Target, a tetratricopeptide repeat protein from Rhizobium: MNAVGYYYQNGIGTKEDQTIARNWFQKAADAGSAAGALNLAWYYENGKDQDQAVAFQYYKKSAELNSASGRFALGRFYDDGLGTAVNRQEAIKWYLRAMDTGYNRAAYRLAFAYDATFSSDNAAENILLAMRQGDRQIADELKAFSPFTRTALKRSLLRRGLYNGPLDDEIDQPLKSALENYAMTYGG

Starting design, a 67-residue minibinder: MDELSKEEIVKAFAEAFKNQKSKGRKKERIDFIKGFAKENGIEASSSDDTIYFFVDGKIIKLDLSKD

Predicted starting complex, target first:
Amino acid sequence: MNAVGYYYQNGIGTKEDQTIARNWFQKAADAGSAAGALNLAWYYENGKDQDQAVAFQYYKKSAELNSASGRFALGRFYDDGLGTAVNRQEAIKWYLRAMDTGYNRAAYRLAFAYDATFSSDNAAENILLAMRQGDRQIADELKAFSPFTRTALKRSLLRRGLYNGPLDDEIDQPLKSALENYAMTYGG
Amino acid sequence: MDELSKEEIVKAFAEAFKNQKSKGRKKERIDFIKGFAKENGIEASSSDDTIYFFVDGKIIKLDLSKD
Repeated sequence: MNAVGYYYQNGIGTKEDQTIARNWFQKAADAGSAAGALNLAWYYENGKDQDQAVAFQYYKKSAELNSASGRFALGRFYDDGLGTAVNRQEAIKWYLRAMDTGYNRAAYRLAFAYDATFSSDNAAENILLAMRQGDRQIADELKAFSPFTRTALKRSLLRRGLYNGPLDDEIDQPLKSALENYAMTYGG
Repeated sequence: MDELSKEEIVKAFAEAFKNQKSKGRKKERIDFIKGFAKENGIEASSSDDTIYFFVDGKIIKLDLSKD
């Protein structure tokens, strides 16, 4: 069934529908619904009346009400400075809490956030975890990471018996082979 | 209508998603949409950049292959 495509083709999901939905989301959020707060935050991020500062406030509310998706989104807002100043320490905190409550794909963002805060061992471990979470393309993006994180990645792969080259910051063939082997062994 | 139905939630979400100015990584977007559905009690799955929402005996399809 192609009902969402059908709705889009026939104009279902109009601005009026968004206003009605927003009003119900507001009532639910006011009643303490984590899902209501999450929905309202998404509306202000992506709907017809976009306002990142308001979206931030409602993502924060949803995250405090234990929404895993809200926690991930709050982390993203801190990480990218959306509706708030950039704060990578807060981003890391909320990404970790999101995973603790069932959000299963935060390691990609964690790797970059840890790298930006010079937590290189944690960044390296989250590069590997992101590959297990299905973001295997991160292995082709190693140039975006600091030299410290690339060296830490080599150390981590050495401990796993997958890397046997120099512990420098070069993106060498043994490193690429180690990551391919890691993906075959632990990747889904 | 004392509550917003699951179909109405999916419809509003699909419209908001189509208006999203920053696309981000497609895998991240798909996972967020599925998490969003789960938090609203809506079963969702994905295949080949398409998300399928199972709502009240219907399948609602969001095709992201051309984003």

The target site is mostly helical. It offers hydrophobic and aromatic side chains (L38, W42, F72, Y103), polar ones (Q18, N39, N46, S67) and charged ones (R105, R109, D135). The binder meets it mainly with two helices and nearby loops. All structures and binding effects here are predicted by computer, not measured. Every mutation is in the binder, and each design is built on and compared with the best design so far.

## Design 1

In the computational model, do E15→D, K21→L, R25→F and E28→K tighten or loosen the complex?

Result: They loosen the modelled complex greatly. Beforehand, binder R25 and E28 form salt bridges with target D135 and R109, respectively. Phenylalanine removes the first charge and lysine reverses the second, which may explain the loss. The variant cannot be placed reliably, so its contacts are unknown. The starting design stays.

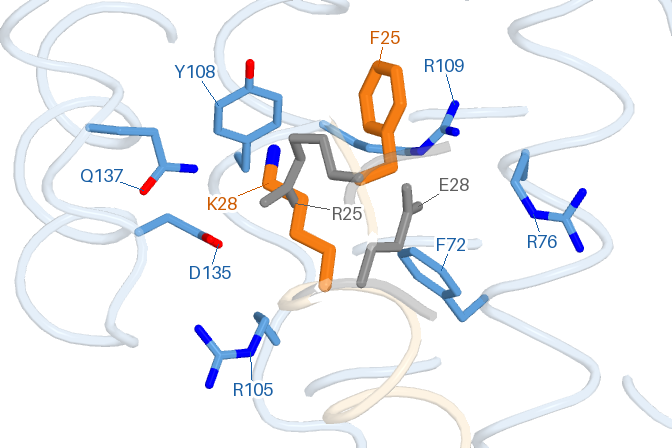
E28→K and R25→F, laid onto the earlier pose near target F72, Y108, R109 and D135, with old side chains gray, new ones orange and target residues blue. In every panel, a dashed line is a polar contact in that particular model; the text follows the consensus of the predictions, so the two can differ.

## Design 2

Do E3→A, F13→Q and A14→S tend to improve or spoil binding?

Result: They tend to spoil predicted binding and are dropped. Binder F13 rests against target W42, and binder A14 against target Y8. Neither replacement holds a lasting contact, binder A3 only grazes target W24, and the binder shifts. Making both helix positions polar plausibly costs useful packing.

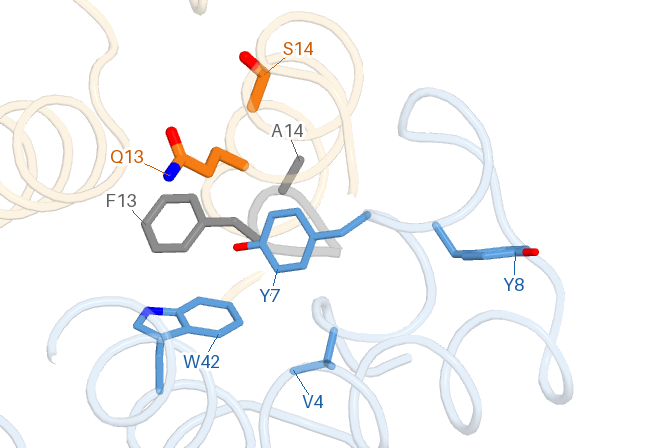
F13→Q and A14→S, with target V4, Y7, Y8 and W42.

## Design 3

How would you describe the impact of K27→R on binding?

Result: Positive, the prediction says. Like the lysine, binder R27 hydrogen-bonds to the backbone of target G134, but it also packs there and adds a salt bridge to target D135. Its broad guanidinium group seems to gain more than it pays for lying near the positive target R105. R27 is carried forward.

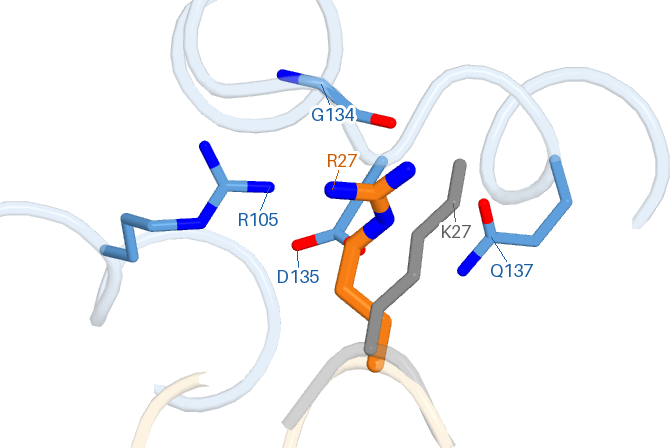
K27→R, with target R105, G134, D135 and Q137.

## Design 4

Do R25→V, F32→I and E39→Y damage binding to the target?

Result: They do; predicted binding suffers badly, and all are discarded. Binder F32 normally sits among target W42, Y59, F72 and Y103, while binder E39 hydrogen-bonds to target S67 and the backbone of A68 and S69. No dependable pose emerges for the variant. Isoleucine may underfill the aromatic pocket, tyrosine may not suit the polar niche, and valine cannot keep the salt bridge to target D135.

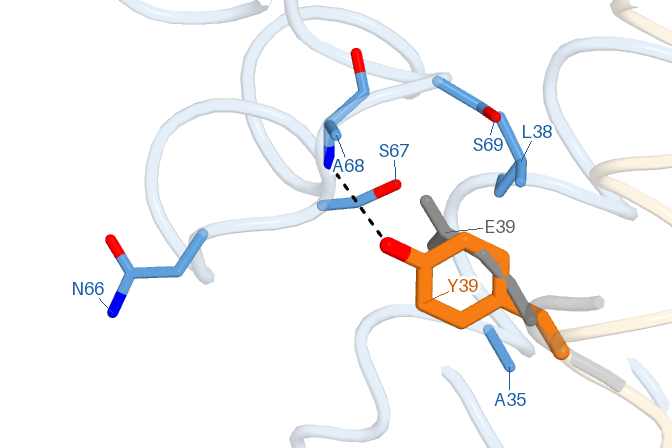
E39→Y, with target L38, S67, A68 and S69.

## Design 5

What is the verdict on E28→I: a help, a hindrance, or neither?

Result: A major hindrance to predicted binding, so E28 stays. This glutamate lies against target F72 and pairs with target R109. With isoleucine as the only change, the binder has no clear placement. The likely reason is that a branched, uncharged side chain leaves the arginine without its partner.

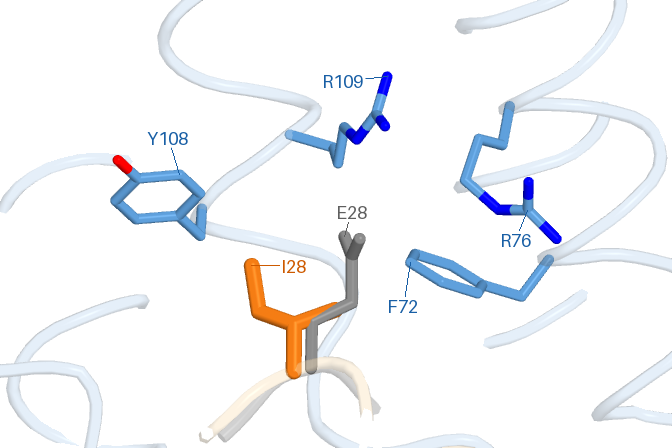
E28→I, with target F72, R76, Y108 and R109.

## Design 6

After E8→Q, E15→N and F36→M, how well does this binder bind?

Result: Probably far better than before, by prediction, and all three are kept. Binder N15 packs against target Q18, where the glutamate only brushed target G13. Binder M36 meets target L38 and W42 just as the phenylalanine did, and position 8 has no stable contact either way. Elsewhere, binder K11 gains contacts with target Y7 and D17. Flexible methionine may fit more comfortably, but the contacts do not fully explain so large a gain.

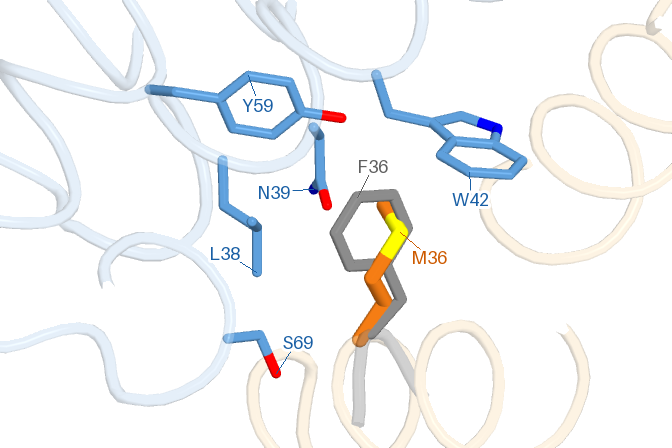
F36→M, with target L38, N39 and W42.

## Design 7

In the model, does Q20→S tighten or loosen the complex?

Result: Neither; the modelled complex is about as tight as before. Serine preserves glutamine's hydrogen bond and packing with target N46, suggesting that a short polar side chain is enough here. The best design so far keeps Q20.

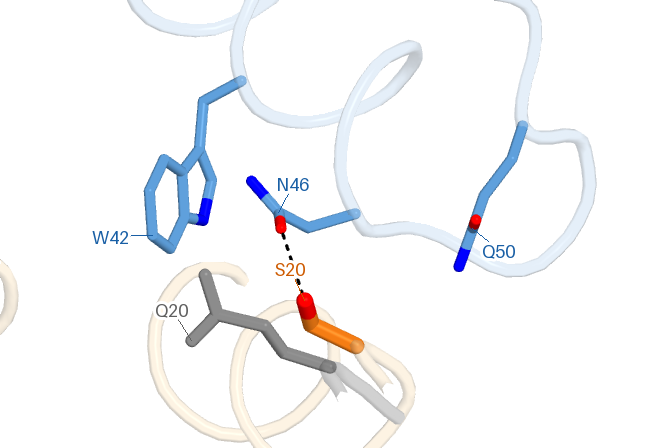
Q20→S, with target W42, N46 and Q50.

## Design 8

Are F13→Y, Q20→S and S46→D expected to improve or spoil binding?

Result: They seem to do neither in the prediction, and are not adopted. Binder Y13 keeps phenylalanine's contact with target N39, adds a hydrogen bond to it and reaches target W42. Binder S20 still bonds to target N46, and binder position 46 remains without a partner. Binder K11 loses its hold on target Y7 and D17, which may offset the gains.

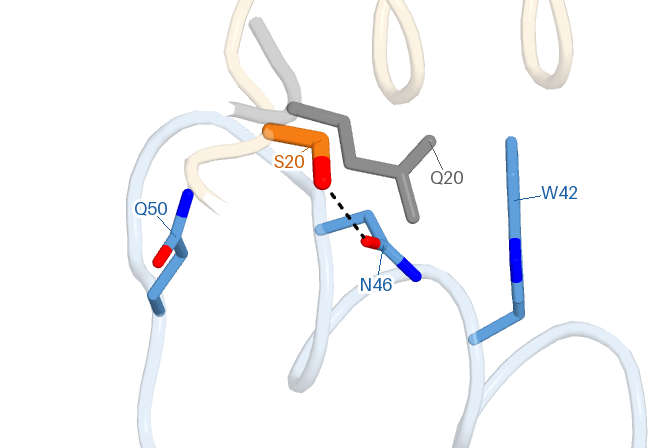
Q20→S, shown beside target W42, N46 and Q50.

## Design 9

What is the impact of A16→Y, K18→I and D31→T on binding?

Result: Most likely negative, as computed, so none is kept. Binder T31 still hydrogen-bonds to target R105 but lacks aspartate's salt bridge. Binder Y16 reaches target Q18, Y43 and G47 while giving up alanine's contact with target N46, and binder position 18 stays marginal. The lost charge or the bulky ring could be responsible.

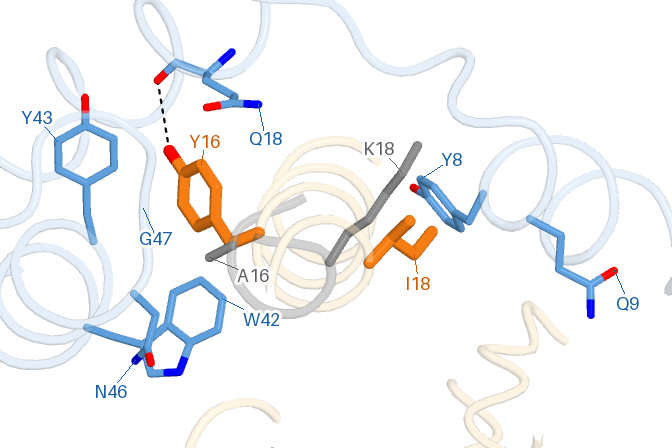
A16→Y and K18→I, with target Q9, Q18, W42, Y43 and N46.

## Design 10

Is binding damaged by I9→H, A14→M, E28→D and N40→Y?

Result: It is; predicted binding suffers severely, and the set is dropped. The model finds no trustworthy arrangement for the complex. Aspartate keeps the charge of binder E28 with less reach, and tyrosine may disrupt the hydrogen bond from binder N40 to target N39. The changes at binder positions 9 and 14, beside target F25 and Y8, could also contribute.

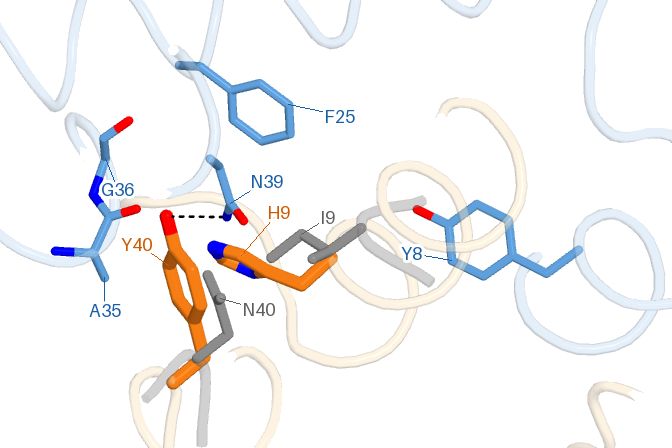
N40→Y and I9→H, with target Y8, F25, A35 and N39.

## Design 11

Are E28→D, D31→S, F32→S and K61→V a help, a hindrance, or neither?

Result: A serious hindrance in the model, and none is retained. Binder S32 hydrogen-bonds to target W42 but loses phenylalanine's extensive packing. Binder D28 still pairs with target R109 yet leaves target F72, and binder S31 trades the salt bridge with target R105 for a hydrogen bond to target Y103. Binder position 61 remains peripheral. Emptying the aromatic pocket is a plausible cause, though not an isolated one.

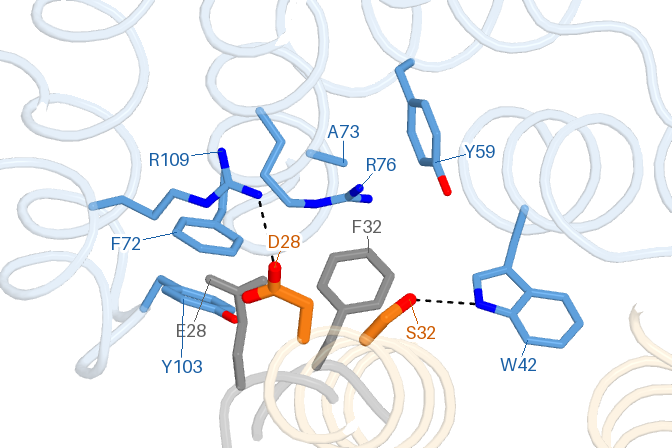
F32→S and E28→D, with target W42, Y59, F72, Y103 and R109.

## Design 12

With F13→Y, A16→I and Q20→S in place, how well does the binder bind?

Result: Probably better than before, according to the model, and all three go forward. Binder I16 keeps alanine's contacts with target W42 and N46 and extends to target Q18 and Y43. In a shifted pose, binder Y13 gains a hydrogen bond to target N39, and binder S20 maintains the one to target N46. Y13 and S20 bring no clear gain in design 8, which suggests that isoleucine's extra packing matters, perhaps in concert with them.

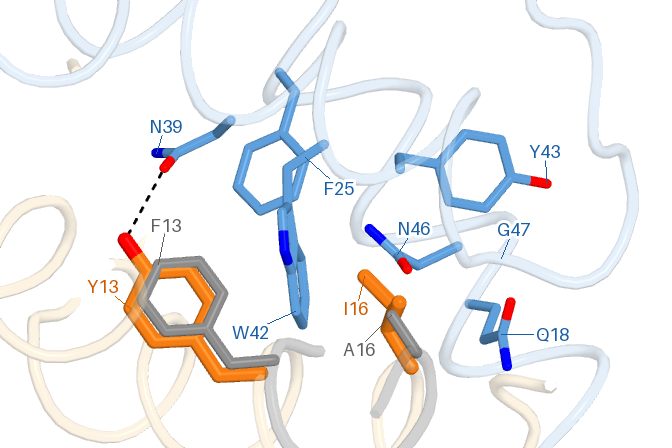
A16→I and F13→Y, with target Q18, N39, W42, Y43 and N46.

## Design 13

Do D2→S, E3→A and K23→R tighten or loosen the modelled complex?

Result: Neither; predicted binding is essentially unchanged, and they are left behind. A glancing contact with target W24 passes from binder position 3 to position 2, while position 23 has no regular partner before or after. These loop positions appear to contribute little.

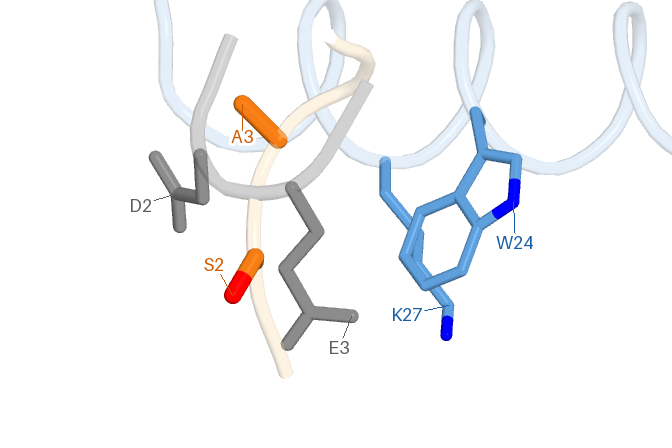
E3→A and D2→S, with the target's W24 and K27.

## Design 14

Do Y13→W, N15→S, S20→N and R25→T tend to improve binding or spoil it?

Result: They tend to spoil it in the prediction and are set aside. Binder T25 loses arginine's salt bridge to target D135 and its packing with target Y108. Binder W13 keeps target W42 but no longer bonds to target N39. The binder moves, with S15 and N20 still making hydrogen bonds, so the losses at positions 13 and 25 are the likelier causes.

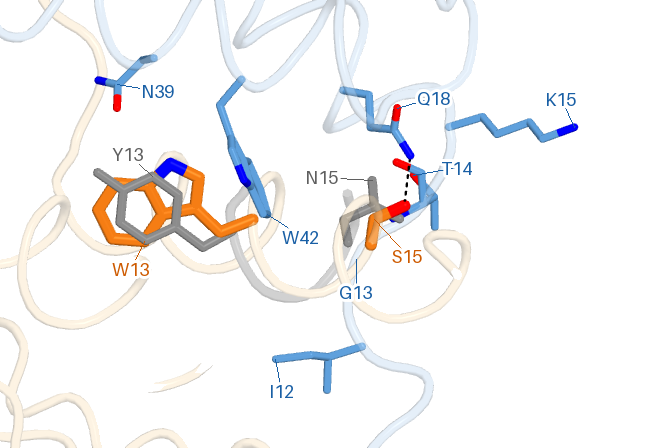
N15→S and Y13→W, with target T14, Q18, N39 and W42.

## Design 15

How would you describe the effect of K11→I, S22→Q, R25→V and M36→W?

Result: Strongly negative for predicted binding, so all are rejected. Binder V25 only skims target D135, without arginine's salt bridge. Binder W36 hydrogen-bonds to target N39 but loses methionine's contact with target W42, and the pose changes. Binder I11 and Q22 find target Y8 and R76, apparently too little to compensate. The missing charge and an oversized ring may both play a part.

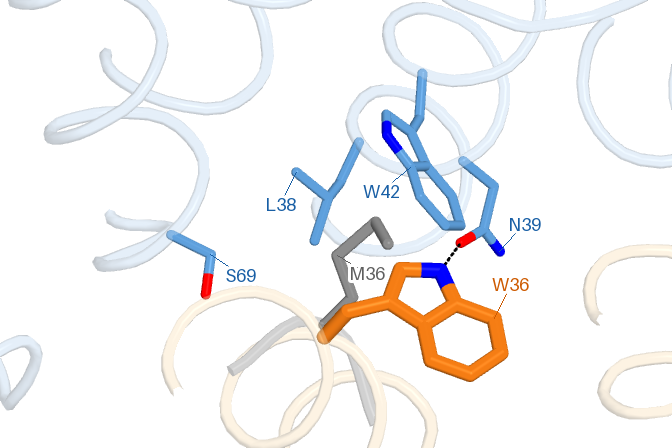
M36→W, with target L38, N39, W42 and S69.

## Design 16

Do E3→A, A14→I, F17→Y and S22→M damage binding?

Result: They don't; predicted binding improves, and all four are kept. Binder M22 lies against target W42 and N46, where serine hardly reached N46. Binder positions 3 and 17 still make only faint contact, and position 14 makes none that lasts. Methionine's long nonpolar chain may suit the tryptophan ring, though no design tests it alone. The gain comes even as binder R27 loses its salt bridge to target D135.

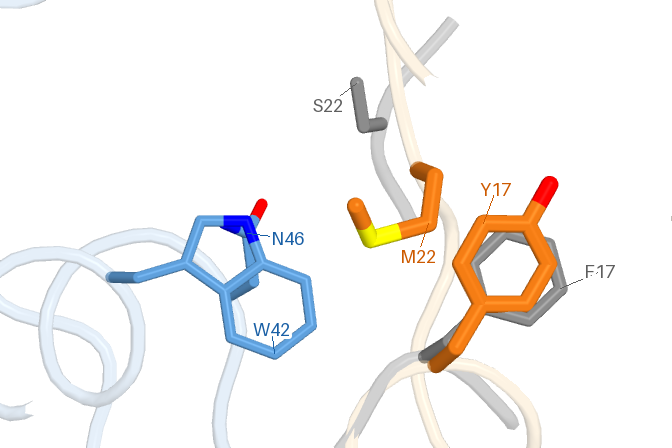
S22→M and F17→Y, with target W42 and N46.

## The resulting binder

Design 16 is the best overall, with a confidently modelled interface and far better predicted binding than the start. It carries E3→A, E8→Q, F13→Y, A14→I, E15→N, A16→I, F17→Y, Q20→S, S22→M, K27→R and F36→M.

Its sequence: MDALSKEQIVKAYINIYKNSKMKGRKRERIDFIKGMAKENGIEASSSDDTIYFFVDGKIIKLDLSKD

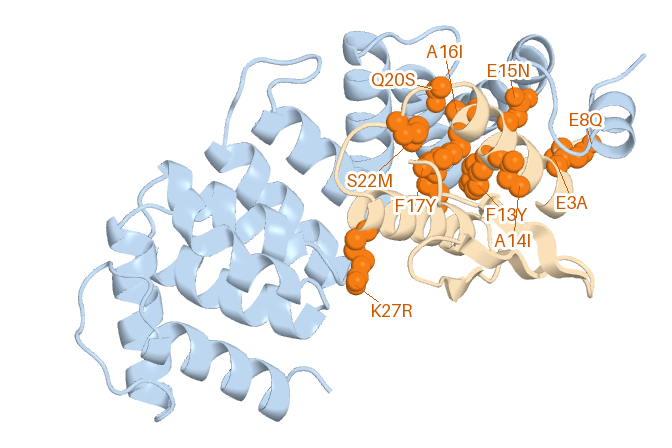
The whole final complex, with the target pale blue, the binder pale orange and side chains that differ from the start as orange spheres.

## What does this target want from a binder?

The predictions favor hydrophobic packing around target W42. On the binder, that means aromatic F32 in the pocket shared with target F72 and Y103, and medium-sized nonpolar side chains at I16, M22 and M36. Binder Y13 adds both a ring for target W42 and a hydrogen bond to target N39, while binder N15, E39 and N40 supply polar contacts.

They also favor matched charges: binder E28 with target R109, binder D31 with target R105, and binder R25 with target D135. Glutamate at 28 and arginine at 27 have the clearest support, from single mutations; the other preferences are inferred from combined changes.

The predictions argue against removing those charges, shrinking F32, putting a non-aromatic residue at 13, or placing very bulky rings at 16, 36, 39 or 40. Fringe positions such as 2, 3 and 23 appear to offer little gain.